A phenylalanine on a helix is the landmark of this site, with valine, leucine and tryptophan nearby and lysine and arginine adding positive charge. The target is a bacterial glycoside hydrolase family 57 N-terminal domain-containing protein, possibly just one domain of it, and the binder is a 121-residue nanobody. All structures and binding effects here are computed, not measured, however believable they seem.

Target sequence: MGFIKIKLKKRKDIVKFNFLYSLHQHLGWPRSDKYNPEQIYIYTTDDLFDINKKVLFRIKNWVSFDII

Starting nanobody: QVQLVETGGGLVQPGGSLRLSCAASGFTGRVLLMGWARQVPGKGLEWVSYIASDGDTDYQDSVKGRFTISRDNAKSTVYLQMNSLKPEDTAVYYCATLEQDEDTGRIRNSWGQGTQVTVSS

Folding the sequences together gives this model.
């Protein structure tokens, strides 16, 4: 198990990102950082890492963020 | 346990209208968003619209100007008014919510059972 870390450009997009990500069943568990909620940790398994990357690039059509 | 009940689906001719409703109950966290997604035959699940707790709304480009999301004063029921319906809007429409656990900050999603919308002559 590992994580992918992203940083949203707009804090208001936290709910939009989570909604769009939730459309992809059981890819992972996104968690916002308590003090910097625009920083999201997506916990997932090693075998789903590539699929998660593809989903994140699709979500970039609607939400601006960096993968860090 | 969150329960989401969709109503309002059915068969309608192109150019027609339908209003979907989603009644929600059983929230244990802070509600962040209520919204709609649809399962189009032969395609994956796609987002349609949402309304955030602060009142912010957004729509997929293919439905902008035709669909309107709203919610009641108690903020436990969300509606999707669908006007100028097209055959490509044919899908199972799912209501969805996001909650945030106030102690851990974890985001939870919940889905309804879906309601069929069929647009055909």
């Amino acid at each position: 198990m590992g994580f992918i870390k992203i940083k949203l450009k707009k804090r208001k997009d936290i709910v939009k990102f989570n909604f769009l990500y939730s459309l992809h069943q059981h890819l992972g568990w996104p968690r916002s950082d308590k003090y910097n909620p625009e920083q999201i940790y997506i916990y997932t398994t090693d075998d789903l890492f590539d699929i998660n990357k593809k989903v994140l690039f699709r979500i970039k059509n609607w939400v601006s963020f960096d993968i860090i | 346990q969150v329960q989401l009940v969709e109503t309002g689906g059915g068969l309608v001719q192109p150019g027609g209208s339908l209003r979907l409703s989603c009644a929600a109950s059983g929230f244990t966290g802070r509600v962040l968003l209520m919204g709609w997604a649809r399962q189009v035959p032969g395609k994956g699940l796609e987002w349609v619209s949402y309304i955030a707790s602060d009142g912010d709304t957004d729509y997929q480009d293919s439905v902008k100007g035709r669909f309107t999301i709203s919610r009641d004063n108690a903020k436990s029921t969300v509606y999707l008014q669908m006007n100028s319906l097209k055959p490509e809007d044919t899908a199972v429409y799912y209501c969805a919510t996001l909650e945030q656990d106030e102690d851990t900050g974890r985001i939870r999603n919940s889905w309804g059972q879906g309601t069929q919308v069929t647009v055909s002559s």

Residues are numbered sequentially along each chain, not by an antibody scheme. In the starting model, the nanobody's three binding loops (CDR1, CDR2 and CDR3) and its framework all reach the target. Framework Trp47 lies against target Phe19, Leu20 and Trp62, while framework Leu45 and Trp111 meet target Leu23. CDR2 Asp58 forms a salt bridge with target Lys16. Each round mutates the best design so far, called the reference, and is compared with it.

Round 1. What does Leu33→Pro do in CDR1?

Prediction: The mutation is predicted to be neutral. Leu33 touches target Val15 and Phe19, whereas the shorter proline reaches only Val15. Binder Asn109 also loses target Ser22. In exchange, binder Asp54 gains a salt bridge with target Lys12, and binder Asp58 and Leu98 settle against target Lys16 and Val15, respectively. These gains may offset the losses. The starting design remains the reference.

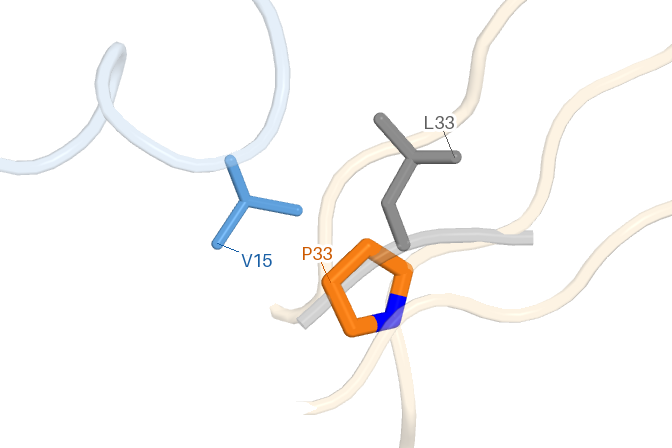
Leu33→Pro beside target Val15, with the old binder laid onto the new pose, the old side chain in gray, the new one in orange and target residues in blue. Here and below, any dashes link polar atoms that lie close in one sampled model; the text goes by what most predictions agree on, which may be fewer bonds.

Round 2. How does the design respond to Ile107→Asn in CDR3?

Prediction: The effect is computed to be strongly unfavorable. Ile107 rests against target Asn18, and with asparagine in its place the nanobody cannot be positioned reliably. A polar neighbor might seem to invite a polar partner, but isoleucine's branched, nonpolar shape probably provides a fit that an amide cannot. Ile107 stays.

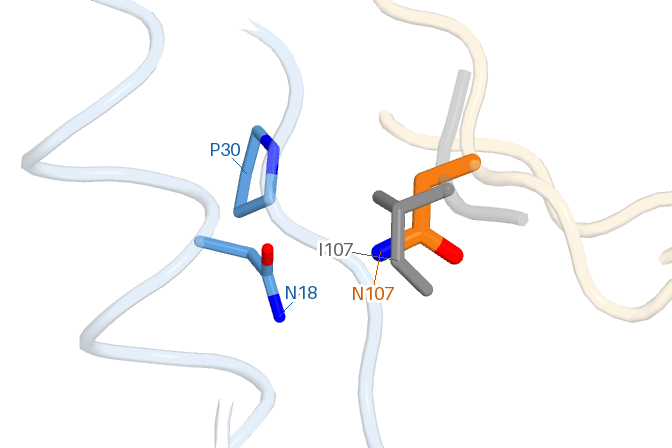
Ile107→Asn, shown with target Asn18 and Pro30.

Round 3. What follows from Tyr50→Phe in CDR2?

Prediction: Predicted affinity is lower. Both rings contact target Lys16 and Phe19, so the local change is just the missing hydroxyl. Elsewhere, binder Leu45 loses its contact with target Leu23. The hydroxyl may help set how the nanobody sits, although the contacts show no specific role for it. The reference keeps tyrosine.

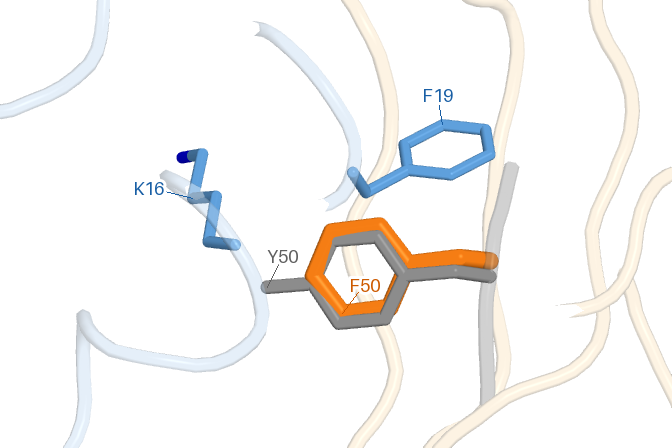
Tyr50→Phe, shown with target Lys16 and Phe19.

Round 4. What happens with Leu32→Lys/Tyr50→Phe, in CDR1 and CDR2?

Prediction: The pair is predicted to be deleterious. In the reference, Leu32 touches target Val15 and Tyr50 meets target Lys16 and Phe19, but the variant has no dependable binding arrangement. Lysine brings a positive charge to a nonpolar contact on a helix that already carries lysines, which is plausibly a poor match. However, Phe50 is unfavorable by itself, so the cost of Lys32 is unclear. Neither mutation is kept.

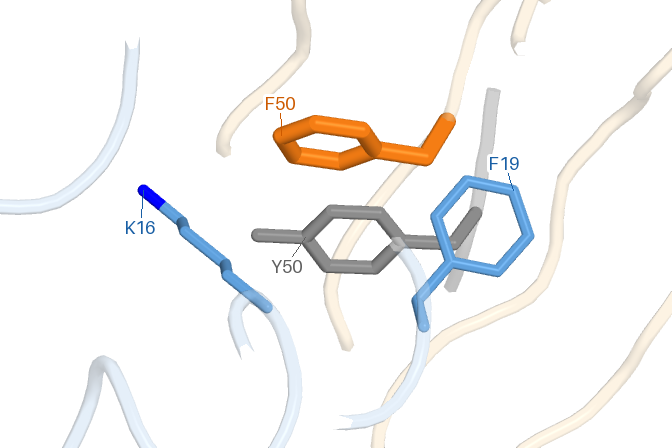
Tyr50→Phe from the double mutant, with target Lys16 and Phe19.

Round 5. Does Ala52→Asn in CDR2 make a difference?

Prediction: The predicted effect is negative. Neither the alanine nor the larger, polar asparagine holds a consistent contact with the target, so the contacts do not explain this result. An effect on the loop's own shape is possible. Ala52 is retained.

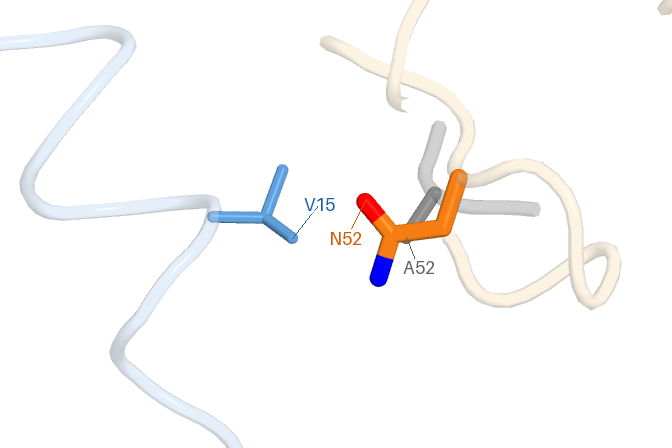
Ala52→Asn, shown with target Val15.

Round 6. How does Tyr50→Arg/Leu98→Pro, in CDR2 and CDR3, compare with the reference?

Prediction: Predicted affinity is much lower. Tyr50 and Leu98 both lie against target Phe19, with Tyr50 also touching target Lys16 and Leu98 touching target Asn18. After the mutations, the placement of the nanobody is uncertain. Arginine could repel Lys16, while proline shortens a nonpolar side chain and constrains the backbone. Either or both could be responsible, and the reference is unchanged.

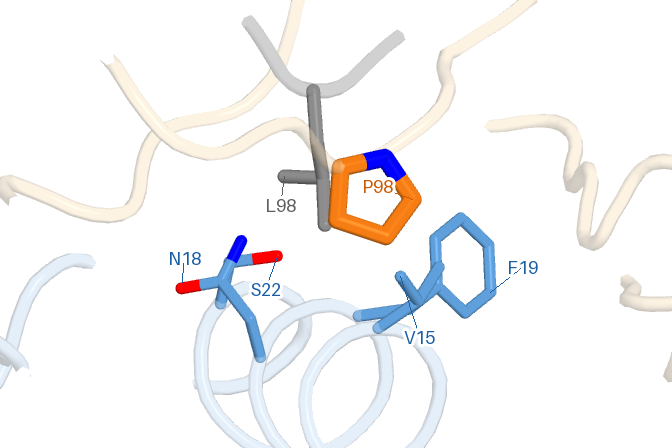
Leu98→Pro from the double mutant, with target Val15, Asn18, Phe19 and Ser22.

Round 7. What is the effect of Tyr50→Leu?

Prediction: This mutation is computed to be unfavorable. Leucine only grazes target Lys16 and Phe19, both of which tyrosine contacts well. A broad, flat ring can lie along a lysine's carbon chain while meeting another ring, and leucine probably lacks the reach. Together with round 3, this suggests that both the ring and its hydroxyl matter. Tyr50 stays.

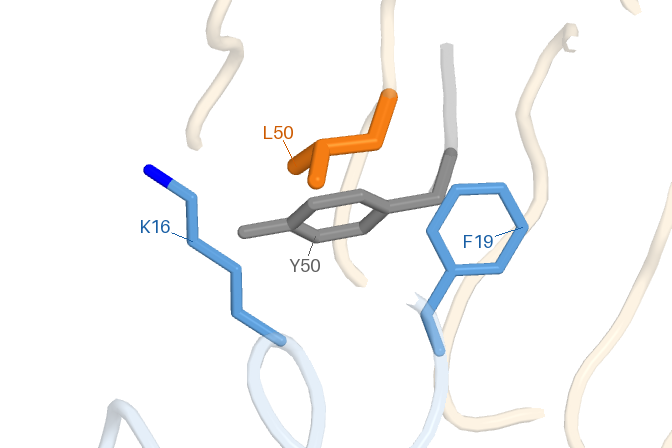
Tyr50→Leu, shown with target Lys16 and Phe19.

Round 8. What comes of Leu32→His/Ile107→Ser, in CDR1 and CDR3?

Prediction: The combination is predicted to be highly deleterious. The original side chains meet target Val15 and Asn18, respectively, and their more polar replacements leave the complex without a trustworthy model. Serine removes much of the bulk at position 107, which would fit the sensitivity seen in round 2, but histidine's share cannot be separated out. Both mutations are dropped.

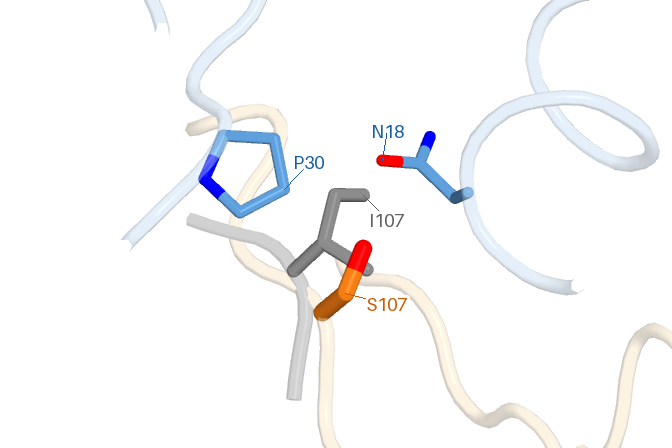
Ile107→Ser from the double mutant, with target Asn18 and Pro30.

Round 9. Where does Glu102→Tyr/Asn109→Pro, both in CDR3, leave the design?

Prediction: The pair is predicted to be beneficial. Position 102 has no lasting target contact as either glutamate or tyrosine. Pro109 keeps the contact that asparagine makes with target Ser22, and binder Trp111 now reaches Ser22 too. Proline restricts backbone motion and may hold the end of the loop in a useful shape, though neither mutation can be credited alone. Both are carried into the new reference.

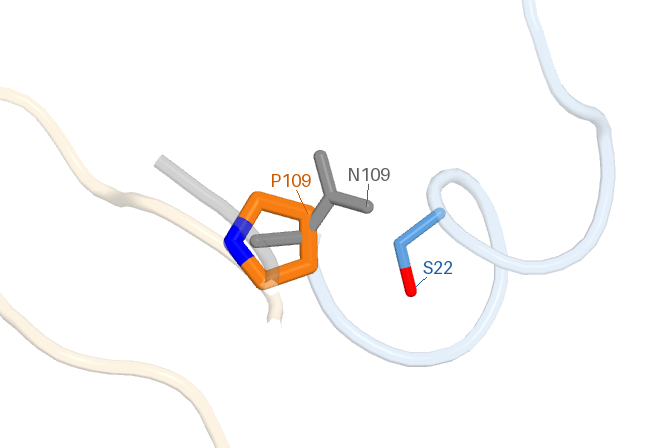
Asn109→Pro from the double mutant, with target Ser22.

Round 10. How does the new reference take Ile107→Leu?

Prediction: The predicted effect is strongly negative. Leucine still touches target Asn18, but binder Leu98 loses its contact with target Phe19. Isoleucine and leucine have the same atoms and differ in where they branch, so the likely issue is shape, with a local shift passed along to another part of CDR3. Being nonpolar is apparently not enough here, and Ile107 remains.

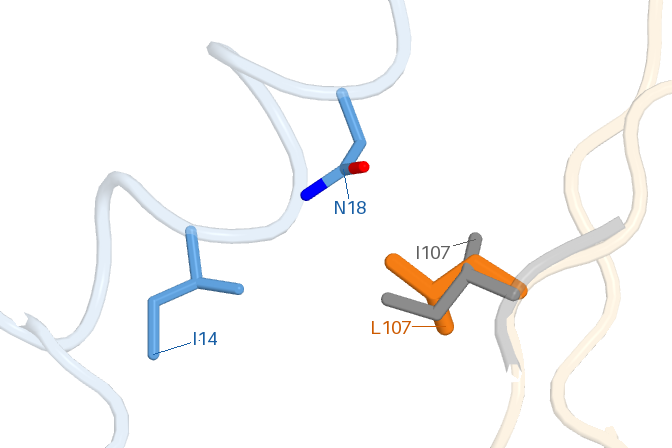
Ile107→Leu, shown with target Ile14 and Asn18.

Round 11. What does Leu33→Trp/Asp56→Tyr, in CDR1 and CDR2, bring?

Prediction: The pair is computed to be very unfavorable. In the reference, Leu33 sits against target Val15 and Phe19, while Asp56 just brushes target Lys12. With the two large rings, no convincing bound arrangement emerges. Tryptophan may crowd the helix, and tyrosine removes a negative charge near a lysine, but their effects are not separated. Neither is adopted.

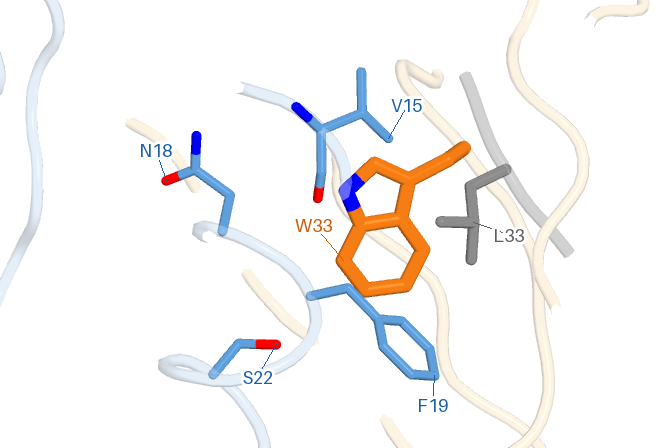
Leu33→Trp from the double mutant, with target Val15, Asn18, Phe19 and Ser22.

Round 12. And what about Leu33→Asn/Tyr50→Glu?

Prediction: Predicted affinity falls sharply. Leu33 and Tyr50 together cover target Val15, Lys16 and Phe19, and the variant cannot be placed with any certainty. Glutamate could in principle pair with Lys16, but the two mutations also put polar groups where a leucine and a ring meet Phe19. That loss of nonpolar surface probably outweighs any attraction. The reference stands.

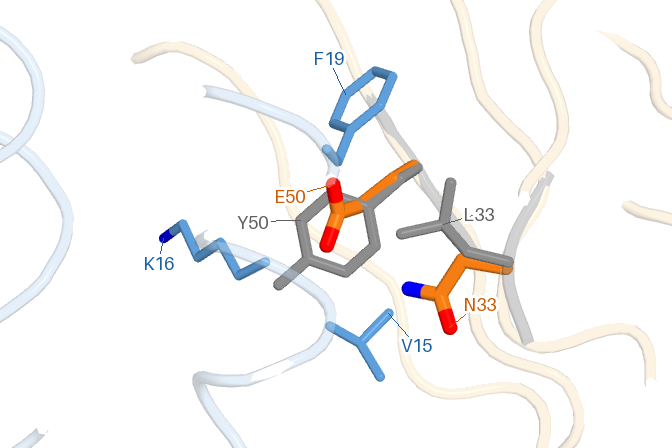
Leu33→Asn/Tyr50→Glu, with the variant laid onto the earlier design's pose and target Val15, Lys16 and Phe19 drawn.

Round 13. How does Leu98→Ile/Pro109→Asn fare in CDR3?

Prediction: The combination is predicted to be severely deleterious. Leu98 contacts target Asn18 and Phe19, and Pro109 contacts target Ser22, but the variant's position on the target is unresolved. Asparagine at 109 is compatible with the starting complex, which casts some suspicion on isoleucine's branching close to the backbone. Losing the proline may also contribute. Leu98 and Pro109 are retained.

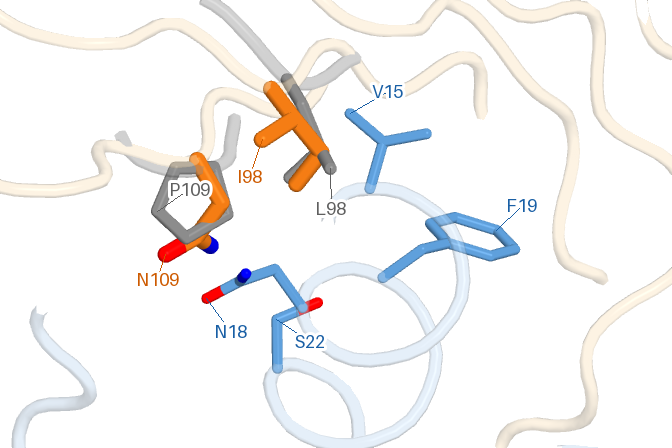
Leu98→Ile/Pro109→Asn, shown with target Val15, Asn18, Phe19 and Ser22.

Round 14. What happens when CDR3 receives Arg108→Glu?

Prediction: Predicted affinity is higher. Arg108 has no stable contact with the target, whereas Glu108 forms a salt bridge with target Arg31, on a strand. Binder Arg106 already lies close to that arginine, so the charge reversal plausibly eases local repulsion as well as adding an attractive pair. The gain belongs to this single mutation, and Glu108 joins the reference.

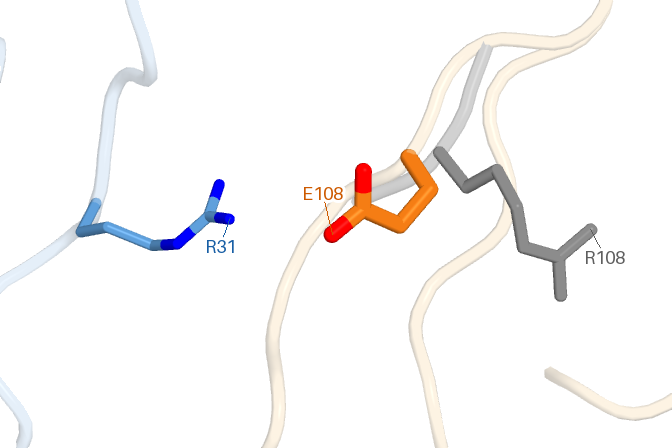
Arg108→Glu, shown with target Arg31.

Round 15. What is the result of Ala52→Glu/Ile107→Leu, in CDR2 and CDR3?

Prediction: The pair is computed to be unfavorable. Glu52 makes only a glancing contact with target Val15, where alanine has no regular contact, and Leu107 still meets target Asn18. However, binder Leu98 loses target Phe19, as in round 10, and the bridge from binder Glu108 to target Arg31 disappears. Neither mutation is carried forward.

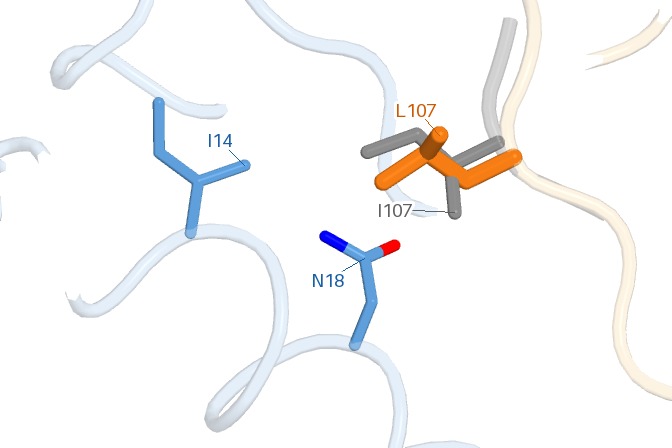
Ile107→Leu from the double mutant, with target Ile14 and Asn18.

Round 16. What does Ile107→Leu do alone, with Glu108 in place?

Prediction: It is predicted to be strongly deleterious. The contact with target Asn18 survives, but binder Leu98 again parts from target Phe19 and binder Glu108 from target Arg31. Leucine alone is therefore enough to cause both losses, which suggests that Ile107 helps position the loop. The milder decline in round 15 hints that Glu52 compensates in part, for reasons the contacts leave unclear. The reference keeps Ile107.

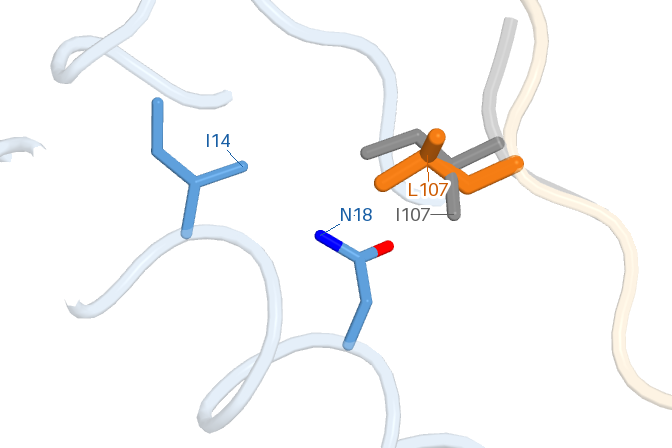
Ile107→Leu as a single mutation, with target Ile14 and Asn18.

Round 17. How does Leu33→Lys in CDR1 affect the design?

Prediction: The predicted effect is large and negative. Leucine's contacts with target Val15 and Phe19 give way to a complex with no reliable geometry. Lysine would put a charge against nonpolar side chains and near target Lys16. Since proline is tolerated in round 1, this position seems to accept a smaller nonpolar residue much more readily than a positive one. Leu33 stays.

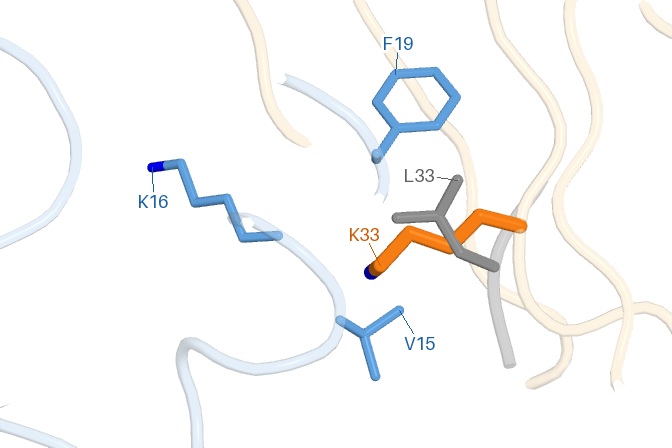
Leu33→Lys, shown with target Val15, Lys16 and Phe19.

The best design overall is the reference from round 14, carrying Glu102→Tyr/Arg108→Glu/Asn109→Pro, all in CDR3. Its predicted affinity is much higher than that of the starting nanobody, though the modelled interface has only moderate confidence.

Final nanobody: QVQLVETGGGLVQPGGSLRLSCAASGFTGRVLLMGWARQVPGKGLEWVSYIASDGDTDYQDSVKGRFTISRDNAKSTVYLQMNSLKPEDTAVYYCATLEQDYDTGRIEPSWGQGTQVTVSS

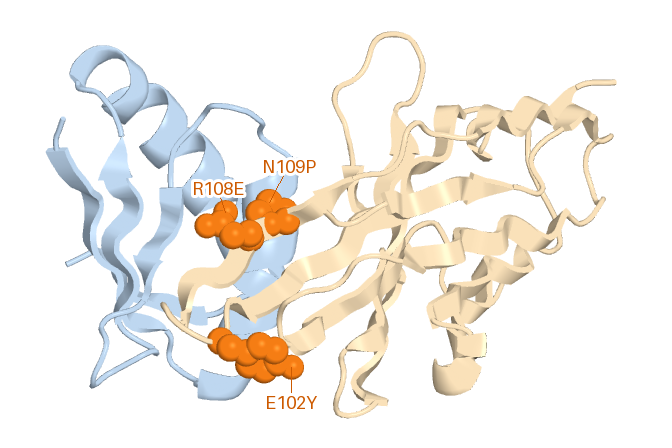
The whole final complex, with the target in pale blue, the binder in pale orange and the side chains that differ from the start as orange spheres.

For this target, the predictions favor nonpolar and aromatic side chains fitted closely around its Val15 and Phe19. Binder Leu33 and Leu98 touch both, Leu32 adds to the cover of Val15, and Tyr50 spans Lys16 and Phe19 better than phenylalanine or leucine does. Framework Trp47, Leu45 and Trp111 extend the interface over target Leu20, Ser22, Leu23 and Trp62, although none of the three is tested by mutation. In CDR3, the preference is for isoleucine specifically at 107, against target Asn18. Pro109 at target Ser22 is favored as a pair with Tyr102.

The predictions also favor acidic binder residues that can reach the target's positive charges, with Asp58 facing Lys16 and Glu108 facing Arg31. They argue against lysine at binder position 33, against the tested replacements of Tyr50 and Ile107, even the conservative ones, and more tentatively against added bulk or polarity in the cluster around target Phe19.